# Substitutions in an antibody Fv modelled against a Weeksellaceae AAA-ATPase-like protein

An arginine on a strand, two positions from a loop phenylalanine, marks the site studied here. The target is an AAA-ATPase-like domain-containing protein from Weeksellaceae, possibly a single domain of it, and the binder is an antibody Fv. All structures and effects on binding are computed, not measured.

Target sequence: MKNFKLIDFLETKPETSAYYYTDKGFLKYDKFTRSFYDENNSSPKVKYWFDEIKTFEDSSKVLIKYLCKKHHPHTTVIVTSTNSELLEGTKSTGKVLEFLKD

Starting design: VH: EVQLVQSGAEVKKPGSSVKVSCKASGYSLTDFMMHWVRQAPGQSLEWIGYIVPVDGDTDYNQKFKNRATLTVDNPTNTAYMELSSLRSEDTAFYYCVNHKPYEFYWGQGTLVTVSS VL: DIQLTQSPSTLSASVGDRVTITCRASESLDDEGENMLTWFQQKPGKAPKLLMYANYKLQSGVPSRFSGSGSGTEFTLTISSLQPDDFATYYCQQFLNPPYSFGQGTKVEVK

Predicted complex (target, then binder):
């Protein structure tokens, strides 16, 4: 079940152009005109909209896309509660299996 | 049909203010973002700012930020642009422009002439 | 601020000619695969009117002889066969980021 946060439209508008659930239905927000539109391109007076609470997977995809843009397969991001570090591997052994017990 | 009708031409002295009106008919201004744009005679177009009628949110070209004021009166379906401390270089046609995705509608323009 | 430069500034052409107008932006106008650039046509003594939204979407009633191409920082408006009604000044405008700047215009006039 996806989790949603109810947001007052007059206080906070969406940051991206996308479809959102609102008190006026499932409408497309256009960030350039800063309004919601229905299928007829009319703008209902939205009071509230619902933002999906981002999952770990959703947030992780933003970082993964950034790493892929660098085109380096051994780049790693380590995230803690207080920081993040972008690391670039300079050496790797691959898997070392010779010390494993059977 | 969607129509934007602007107030008539104005002649102003330097240092004064002008307020141009823009009345929509056939639709509600709240369906659109409202831009204001000017064009000096024989010159290109220059963006002044926008207002979002539903919440009064505005943004201004820095060039006009302390002199231009954009407002909307939703009951009369009319937008206003006020420009203060007028100078001769403010002589231009002033346009209101409705914008929603895939649509732009321009008012007929209002000539504001600033001369002593 | 994003600057738009149109070329040529003036273009002399005859009815039937293929006309090409270029708009170059100082930075990319791409937003998730869409070009935030719009073309307007203006005739003398008249307000501009929308010709093409986002460099591809023709306004209702605009003839199919108008087309857009390009992406990123360079955009082209093409009139495949110029008609008498097409002698006008053409402007590009970006609506990616304020201030929503215009190109300086391209006047298409009778040769």
């Amino acid at each position: 079940m996806k989790n949603f946060k109810l947001i007052d439209f007059l206080e906070t508008k969406p940051e991206t152009s996308a479809y959102y659930y609102t008190d006026k239905g499932f409408l497309k927000y256009d960030k350039f005109t800063r309004s919601f539109y229905d299928e007829n391109n009319s703008s209902p007076k939205v009071k509230y909209w619902f933002d999906e609470i981002k999952t770990f997977e959703d947030s992780s995809k933003v970082l993964i896309k950034y790493l892929c843009k660098k085109h380096h397969p051994h780049t790693t991001v380590i995230v803690t509660s207080t920081n993040s570090e972008l690391l670039e591997g300079t050496k790797s052994t691959g898997k070392v299996l010779e010390f494993l017990k059977d | 049909e969607v129509q934007l009708v602007q107030s008539g031409a104005e002649v102003k002295k330097p240092g004064s203010s002008v307020k141009v009106s823009c009345k929509a008919s056939g639709y509600s201004l709240t369906d659109f973002m409202m831009h204001w744009v000017r064009q000096a005679p024989g010159q290109s177009l220059e963006w002044i700012g926008y207002i979002v009628p539903v919440d009064g949110d505005t943004d201004y070209n820095q060039k006009f930020k302390n002199r231009a004021t954009l407002t909307v009166d939703n009951p009369t379906n009319t937008a206003y642009m006020e420009l203060s401390s007028l100078r001769s270089e403010d002589t231009a046609f002033y346009y209101c422009v409705n914008h929603k995705p895939y649509e732009f509608y321009w008012g007929q323009g209002t000539l504001v002439t600033v001369s002593s | 601020d994003i600057q738009l430069t149109q070329s040529p500034s003036t273009l002399s052409a005859s009815v039937g000619d293929r006309v090409t107008i270029t708009c170059r932006a100082s930075e990319s106008l791409d937003d998730e695969g869409e070009n935030m650039l719009t073309w307007f046509q203006q005739k003398p003594g008249k307000a501009p009117k929308l010709l093409m939204y986002a460099n591809y979407k023709l306004q209702s009633g605009v003839p199919s002889r108008f087309s857009g191409s390009g992406s990123g920082t360079e955009f082209t408006l093409t009139i495949s066969s110029l008609q008498p009604d097409d002698f006008a000044t053409y402007y590009c405008q970006q609506f990616l980021n304020p201030p929503y700047s215009f190109g300086q215009g391209t006047k298409v006039e009778v040769k």

Binder residues are labelled HC (heavy chain) or LC (light chain), and unlabelled residues belong to the target. Numbering is sequential along each chain. Initially, CDR-H2 meets Arg34 and Lys13, CDR-H1 and CDR-H3 reach from Thr33 to the Asn41–Lys45 loop, and the LC meets Lys31 and Phe32. Each step modifies the best design so far and is compared with it.

## 1. HC D57E / LC M36P

HC Asp57 in CDR-H2 forms a salt bridge with Arg34, and LC Met36 in CDR-L1 packs against Phe32. The pair of substitutions is predicted to be beneficial and is carried forward.

HC Glu57 lies against both Lys13 and Arg34 and pairs with both charges, while LC Pro36 keeps the Phe32 contact. The hydrogen bond from HC Glu103 to Asn41 and the contact of LC Leu96 with Phe32 disappear. Glutamate's longer reach may explain the gain, although neither substitution is isolated.

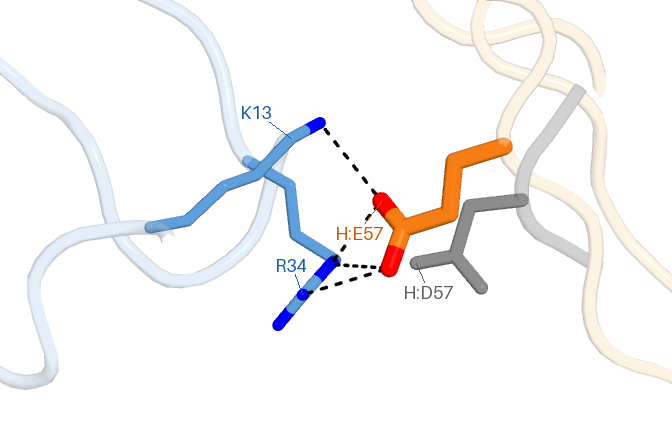
HC D57E beside Lys13 and Arg34, with the old side chain in gray, the new one in orange and target residues in blue. Throughout, dashed lines are the polar contacts of just the one model drawn; the text counts only contacts that most of the models share.

## 2. HC H99T

HC His99 in CDR-H3 rests against Thr33. Threonine here is predicted to impair binding severely and is discarded.

No reliable pose emerges. A short, branched side chain may be unable to fill the space of the imidazole ring or support the loop.

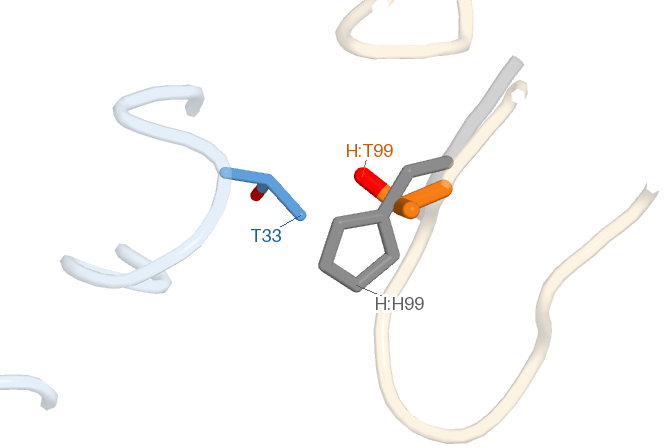
HC H99T near Thr33.

## 3. HC P101Y

HC Pro101 in CDR-H3 contacts the strand residues Asp30 and Tyr37. The substitution is predicted to be deleterious, so proline stays.

HC Tyr101 touches the same residues, leaving the decline unexplained by contacts. Proline's restraint on the backbone may help shape the loop.

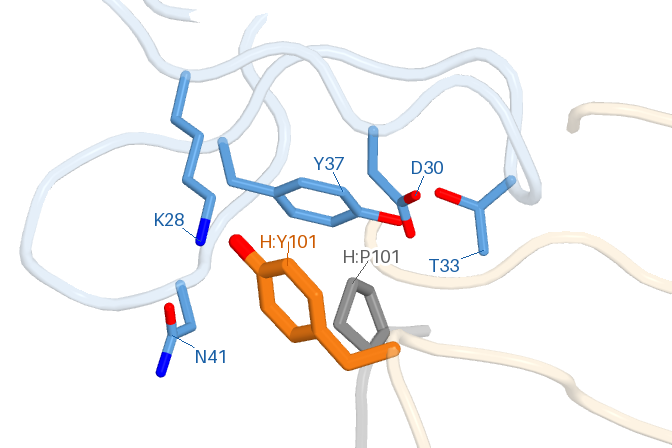
HC P101Y among Lys28, Asp30, Thr33, Tyr37 and Asn41.

## 4. HC K100Y

HC Lys100 in CDR-H3 lies along Tyr37 and Asn41 and hydrogen-bonds to the Asn41 backbone. The exchange is predicted to be neutral and is not adopted.

HC Tyr100 reproduces these interactions. Elsewhere, HC His99 gains contact with Phe32 and HC Met33 leaves Arg34. The position apparently needs no positive charge if packing and the hydrogen bond persist.

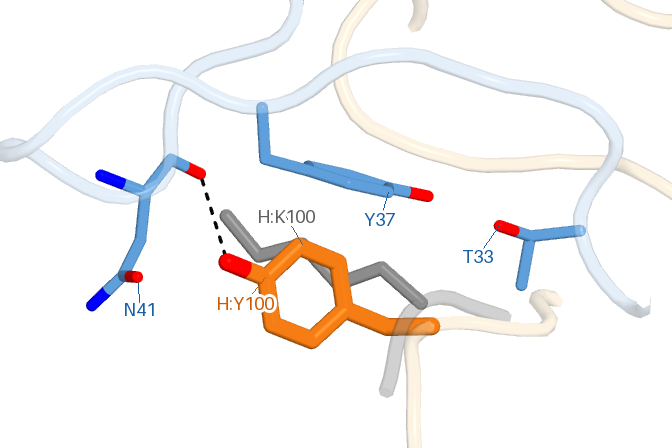
HC K100Y with Thr33, Tyr37 and Asn41.

## 5. HC Y50F/E57N

In CDR-H2, HC Tyr50 packs against Arg34 and hydrogen-bonds to it, while HC Glu57 bridges Lys13 and Arg34. Together the substitutions are predicted to impair binding, and both are dropped.

HC Phe50 retains the packing without the hydrogen bond, and HC Asn57 only grazes Arg34. Although HC Glu103 regains its bond to Asn41, the arginine loses polar partners, which probably accounts for the decline. The share of each substitution is unknown.

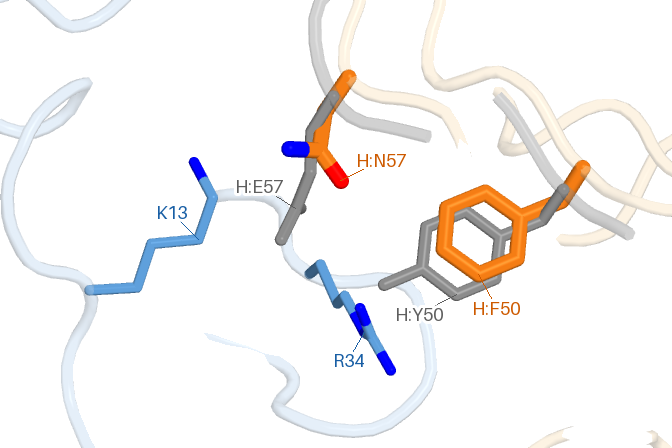
HC Y50F/E57N around Lys13 and Arg34.

## 6. LC D31M

LC Asp31 in CDR-L1 forms a salt bridge with Lys31 and touches Phe32. Methionine is predicted to be strongly deleterious and is rejected.

LC Met31 keeps only the Phe32 contact. Hydrogen bonds to Asn41 return from HC Glu103 and the HC Pro101 backbone, yet do not compensate, suggesting that the charge pair with Lys31 matters greatly.

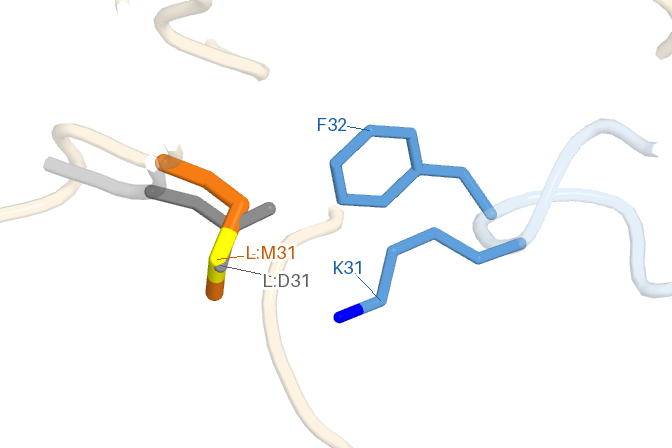
LC D31M next to Lys31 and Phe32.

## 7. HC D55L

HC Asp55 in CDR-H2 pairs with Lys13 and contacts Leu10. Leucine is predicted to impair binding sharply, and the best design so far stands.

The variant cannot be placed on the target with confidence. Leucine cannot form the salt bridge and presumably offers too little in exchange.

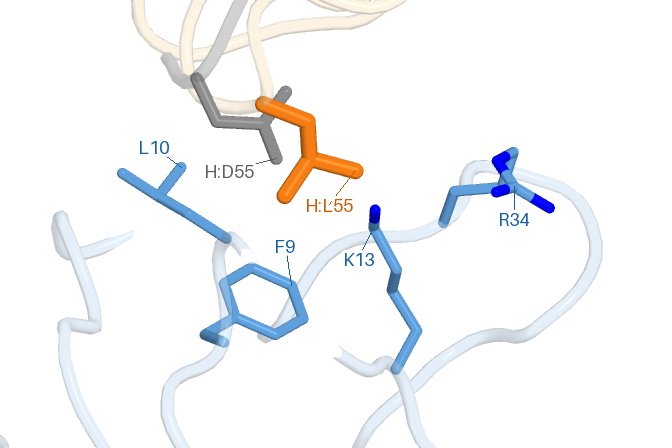
HC D55L near Phe9, Leu10, Lys13 and Arg34.

## 8. HC E57D/P101M

HC Glu57 packs against Lys13 and Arg34 and forms salt bridges with both, and HC Pro101 sits on Asp30 and Tyr37. This combination is predicted to be deleterious and is set aside.

HC Asp57 keeps the salt bridges but no longer packs against Arg34, while HC Met101 retains proline's partners. The shorter acid, a more flexible CDR-H3, or both could be responsible.

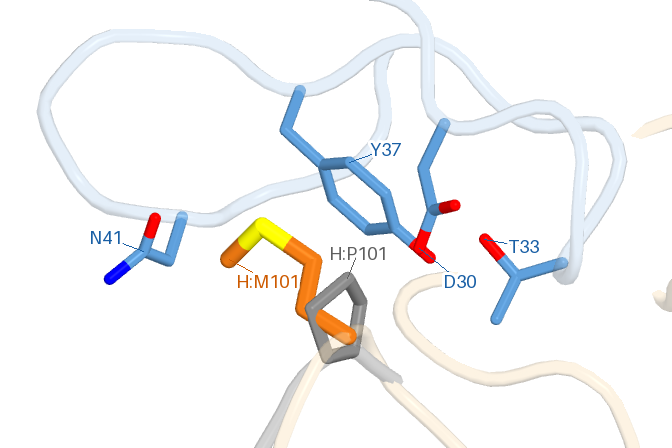
HC P101M with Asp30, Thr33, Tyr37 and Asn41.

## 9. HC P101M

Methionine now replaces HC Pro101, the neighbour of Asp30 and Tyr37, without a second substitution. It is predicted to impair binding and is not retained.

In this model HC Met101 leaves both residues for Asn41. Methionine alone could therefore account for the decline in step 8. As with tyrosine, losing proline's rigid ring is a plausible cause.

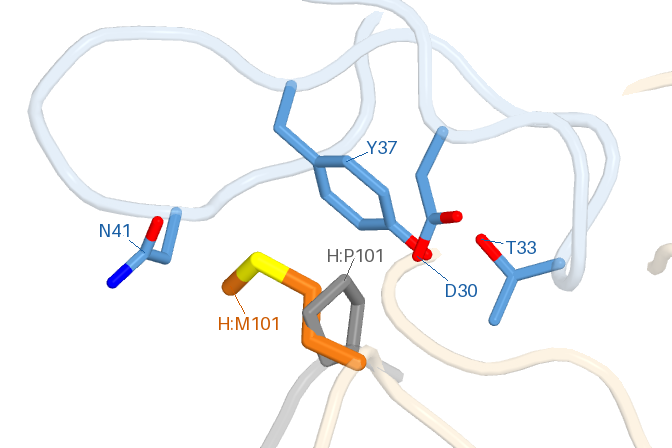
HC P101M as a single substitution, beside Asp30, Thr33, Tyr37 and Asn41.

## 10. HC M33K/V54W

HC Met33 in CDR-H1 lies against Thr33 and Arg34, and HC Val54 in CDR-H2 touches Lys45. The pair is predicted to be highly deleterious and goes no further.

No dependable binding geometry is found. Lysine would bring a positive charge close to Arg34, and tryptophan might crowd the loop around Lys45, but these explanations cannot be separated.

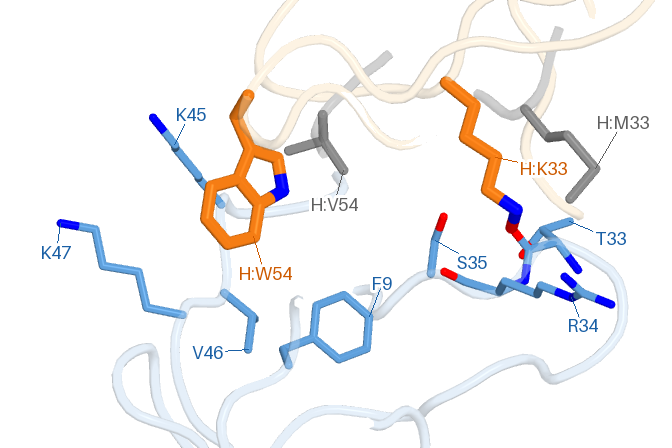
HC M33K/V54W among Phe9, Thr33, Arg34, Ser35, Lys45, Val46 and Lys47.

## 11. LC F95T

LC Phe95 in CDR-L3 packs against Phe32. Shrinking it to threonine is predicted to impair binding, so phenylalanine remains.

LC Thr95 hardly reaches Phe32. The lost aromatic packing seems to outweigh a restored hydrogen bond from HC Glu103 to Asn41.

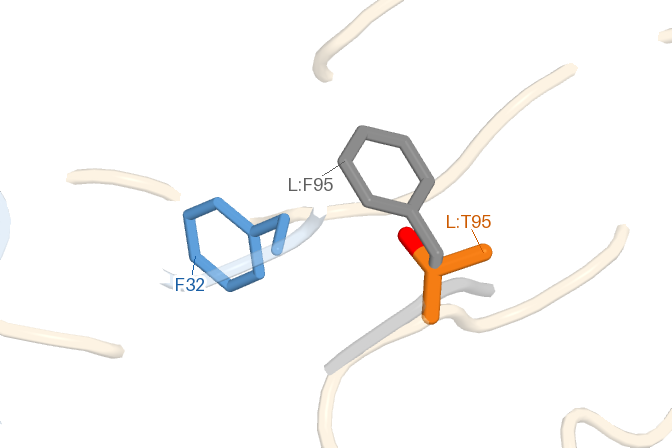
LC F95T beside Phe32.

## 12. HC V54L

HC Val54 contacts Lys45 from CDR-H2. Leucine is predicted to improve binding, and the variant becomes the best design so far.

HC Leu54 reaches Ser43 as well as Lys45, and both HC Glu103 and the HC Pro101 backbone hydrogen-bond to Asn41. A modestly longer nonpolar side chain probably fits this target loop more closely.

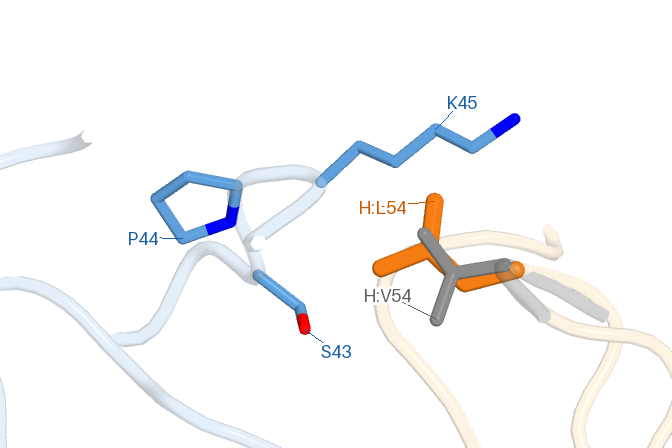
HC V54L against Ser43, Pro44 and Lys45.

## 13. HC V52W/D55Q

In CDR-H2, HC Val52 brushes Lys13, Thr33 and Ser35, while HC Asp55 forms a salt bridge with Lys13. The substitutions are jointly predicted to impair binding heavily, and neither is kept.

The modelled placement is too uncertain to give contacts. Tryptophan may be too large for the space valine occupies, and glutamine removes the charge pair. Either could be the cause.

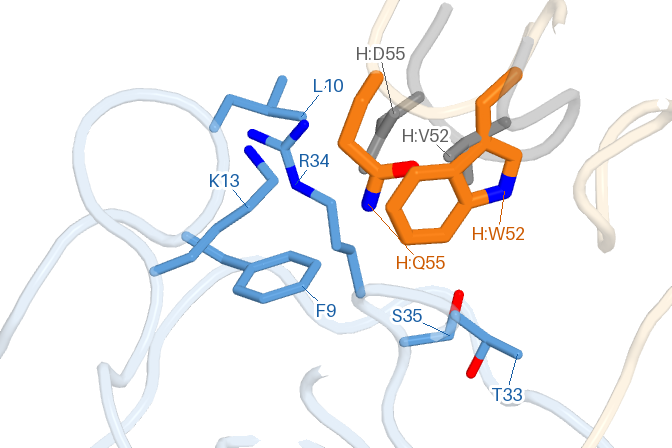
HC V52W/D55Q near Phe9, Leu10, Lys13, Thr33, Arg34 and Ser35.

## 14. HC D31N / LC Y100R

HC Asp31 in CDR-H1 contacts Ser42 and hydrogen-bonds to the Ser43 backbone, while LC Tyr100 in CDR-L3 just reaches Phe32. The combined change is predicted to be deleterious and is discarded.

HC Asn31 preserves the hydrogen bond but loses Ser42, and LC Arg100 remains marginal to Phe32. Both substitutions make the binder more positive, which may be unfavorable at a site rich in basic residues.

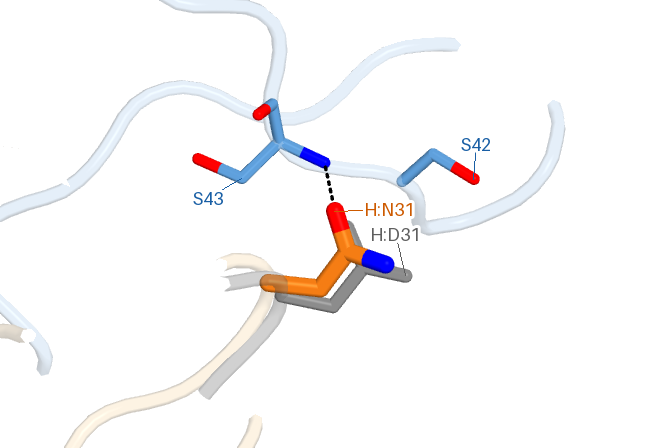
HC D31N beside Ser42 and Ser43.

## 15. HC L54K/P101S

HC Leu54 rests on Ser43 and Lys45. HC Pro101 contacts Asp30 and Tyr37, and its backbone bonds to Asn41. Replacing both is predicted to be strongly deleterious, so both stay.

HC Lys54 adds Pro44 and a hydrogen bond to the Ser43 backbone, but HC Ser101 only skims Asp30 and Thr33. HC Glu103 loses its bond to Asn41, and LC Asp31 leaves Phe32. Weaker CDR-H3 packing and repulsion from Lys45 may both contribute.

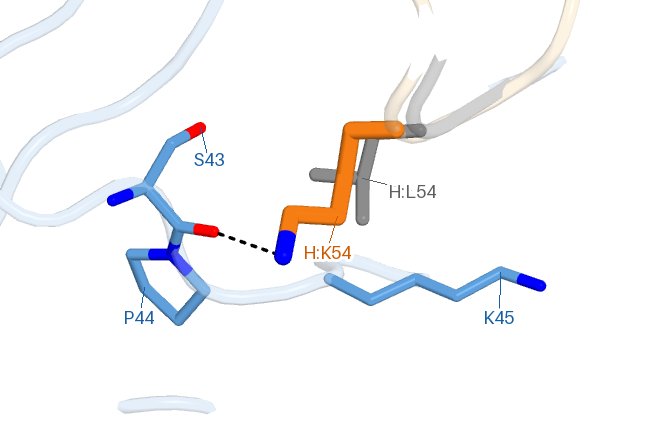
HC L54K with Ser43, Pro44 and Lys45.

## 16. HC M34S/D55Y

HC Met34 in CDR-H1 makes no consistent target contact, and HC Asp55 pairs with Lys13. The two substitutions are predicted to be beneficial and are carried forward.

HC Tyr55 gives up the salt bridge, packs against Phe9, Leu10 and Lys45, and hydrogen-bonds to the backbones of Pro44 and Val46. LC Asp31 also gains packing against Lys31. Tyrosine's combination of ring and hydroxyl may supply what leucine could not in step 7. HC Ser34 makes no consistent contact, but an indirect contribution cannot be excluded.

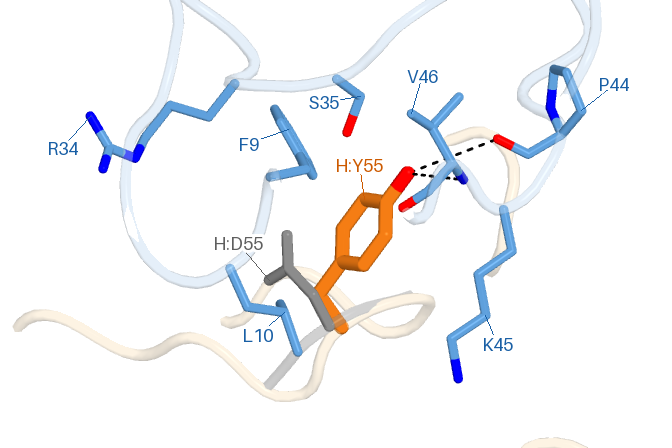
HC D55Y among Phe9, Leu10, Arg34, Ser35, Pro44, Lys45 and Val46.

## 17. HC E103I / LC Y56N

HC Glu103 in CDR-H3 now only grazes Asn41, and LC Tyr56 in CDR-L2 has no stable target contact. The pair is predicted to be neutral, leaving the best design so far in place.

HC Ile103 and LC Asn56 are equally peripheral, which probably explains the tolerance. LC Phe95 loses its Phe32 contact without an evident net cost.

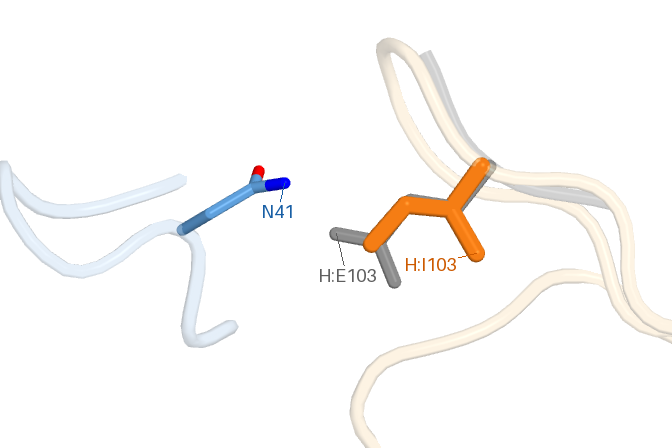
HC E103I near Asn41.

## 18. HC Y50V/K100G

HC Tyr50 packs against and hydrogen-bonds to Arg34, while HC Lys100 contacts Tyr37 and Asn41 and bonds to the Asn41 backbone. This pair is predicted to impair binding severely and is rejected.

No credible pose results. Removing bulk from two loops probably leaves gaps, and glycine may loosen CDR-H3, though neither effect is isolated.

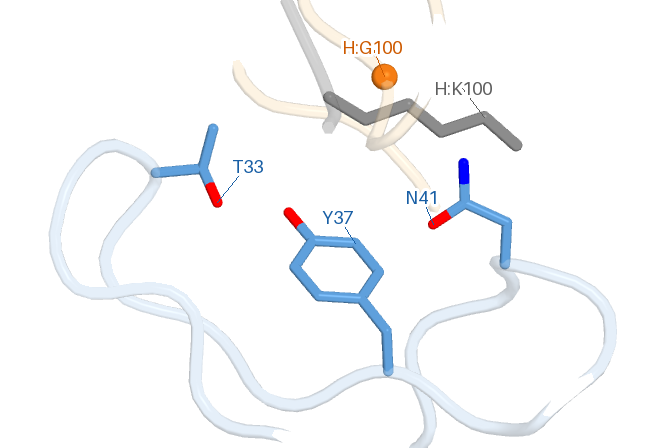
HC K100G laid onto the earlier design's pose, with Thr33, Tyr37 and Asn41.

## Final design and site preferences

The overall best design comes from step 16 and carries HC M34S/V54L/D55Y/D57E and LC M36P. It is predicted to bind far better than the starting design, with moderate confidence in the modelled interface.

Final design: VH: EVQLVQSGAEVKKPGSSVKVSCKASGYSLTDFMSHWVRQAPGQSLEWIGYIVPLYGETDYNQKFKNRATLTVDNPTNTAYMELSSLRSEDTAFYYCVNHKPYEFYWGQGTLVTVSS VL: DIQLTQSPSTLSASVGDRVTITCRASESLDDEGENPLTWFQQKPGKAPKLLMYANYKLQSGVPSRFSGSGSGTEFTLTISSLQPDDFATYYCQQFLNPPYSFGQGTKVEVK

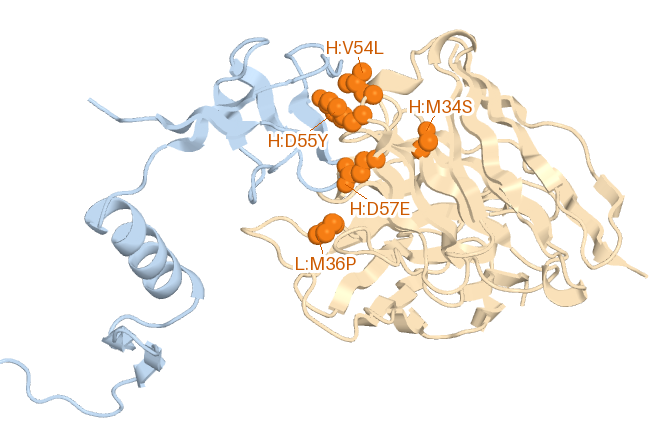
The final complex, with the target in pale blue, the binder in pale orange and side chains that differ from the start as orange spheres.

The predictions favor acidic partners for Arg34 and Lys31: glutamate at HC 57, supported by the ring and hydroxyl of HC Tyr50, and aspartate at LC 31. The Lys13 salt bridges are absent from the final model, where HC Tyr55 instead combines packing on Phe9, Leu10 and Lys45 with backbone hydrogen bonds. Beside it, a medium-sized nonpolar residue, HC Leu54, suits Ser43 and Lys45, while HC Asp31 bonds to the Ser43 backbone.

Around Thr33, Tyr37 and Asn41, the models favor keeping HC Met33, HC His99 and HC Pro101, with a large side chain, lysine or tyrosine, at HC 100. Phe32 is best served by nonpolar packing from LC Phe95 and LC Pro36.

The predictions argue against replacing HC Pro101, shrinking the residues that pack at the interface, or removing an acid without supplying new interactions. Added positive charge and tryptophan at HC 52 or HC 54 also appear best avoided, although that evidence comes only from paired substitutions.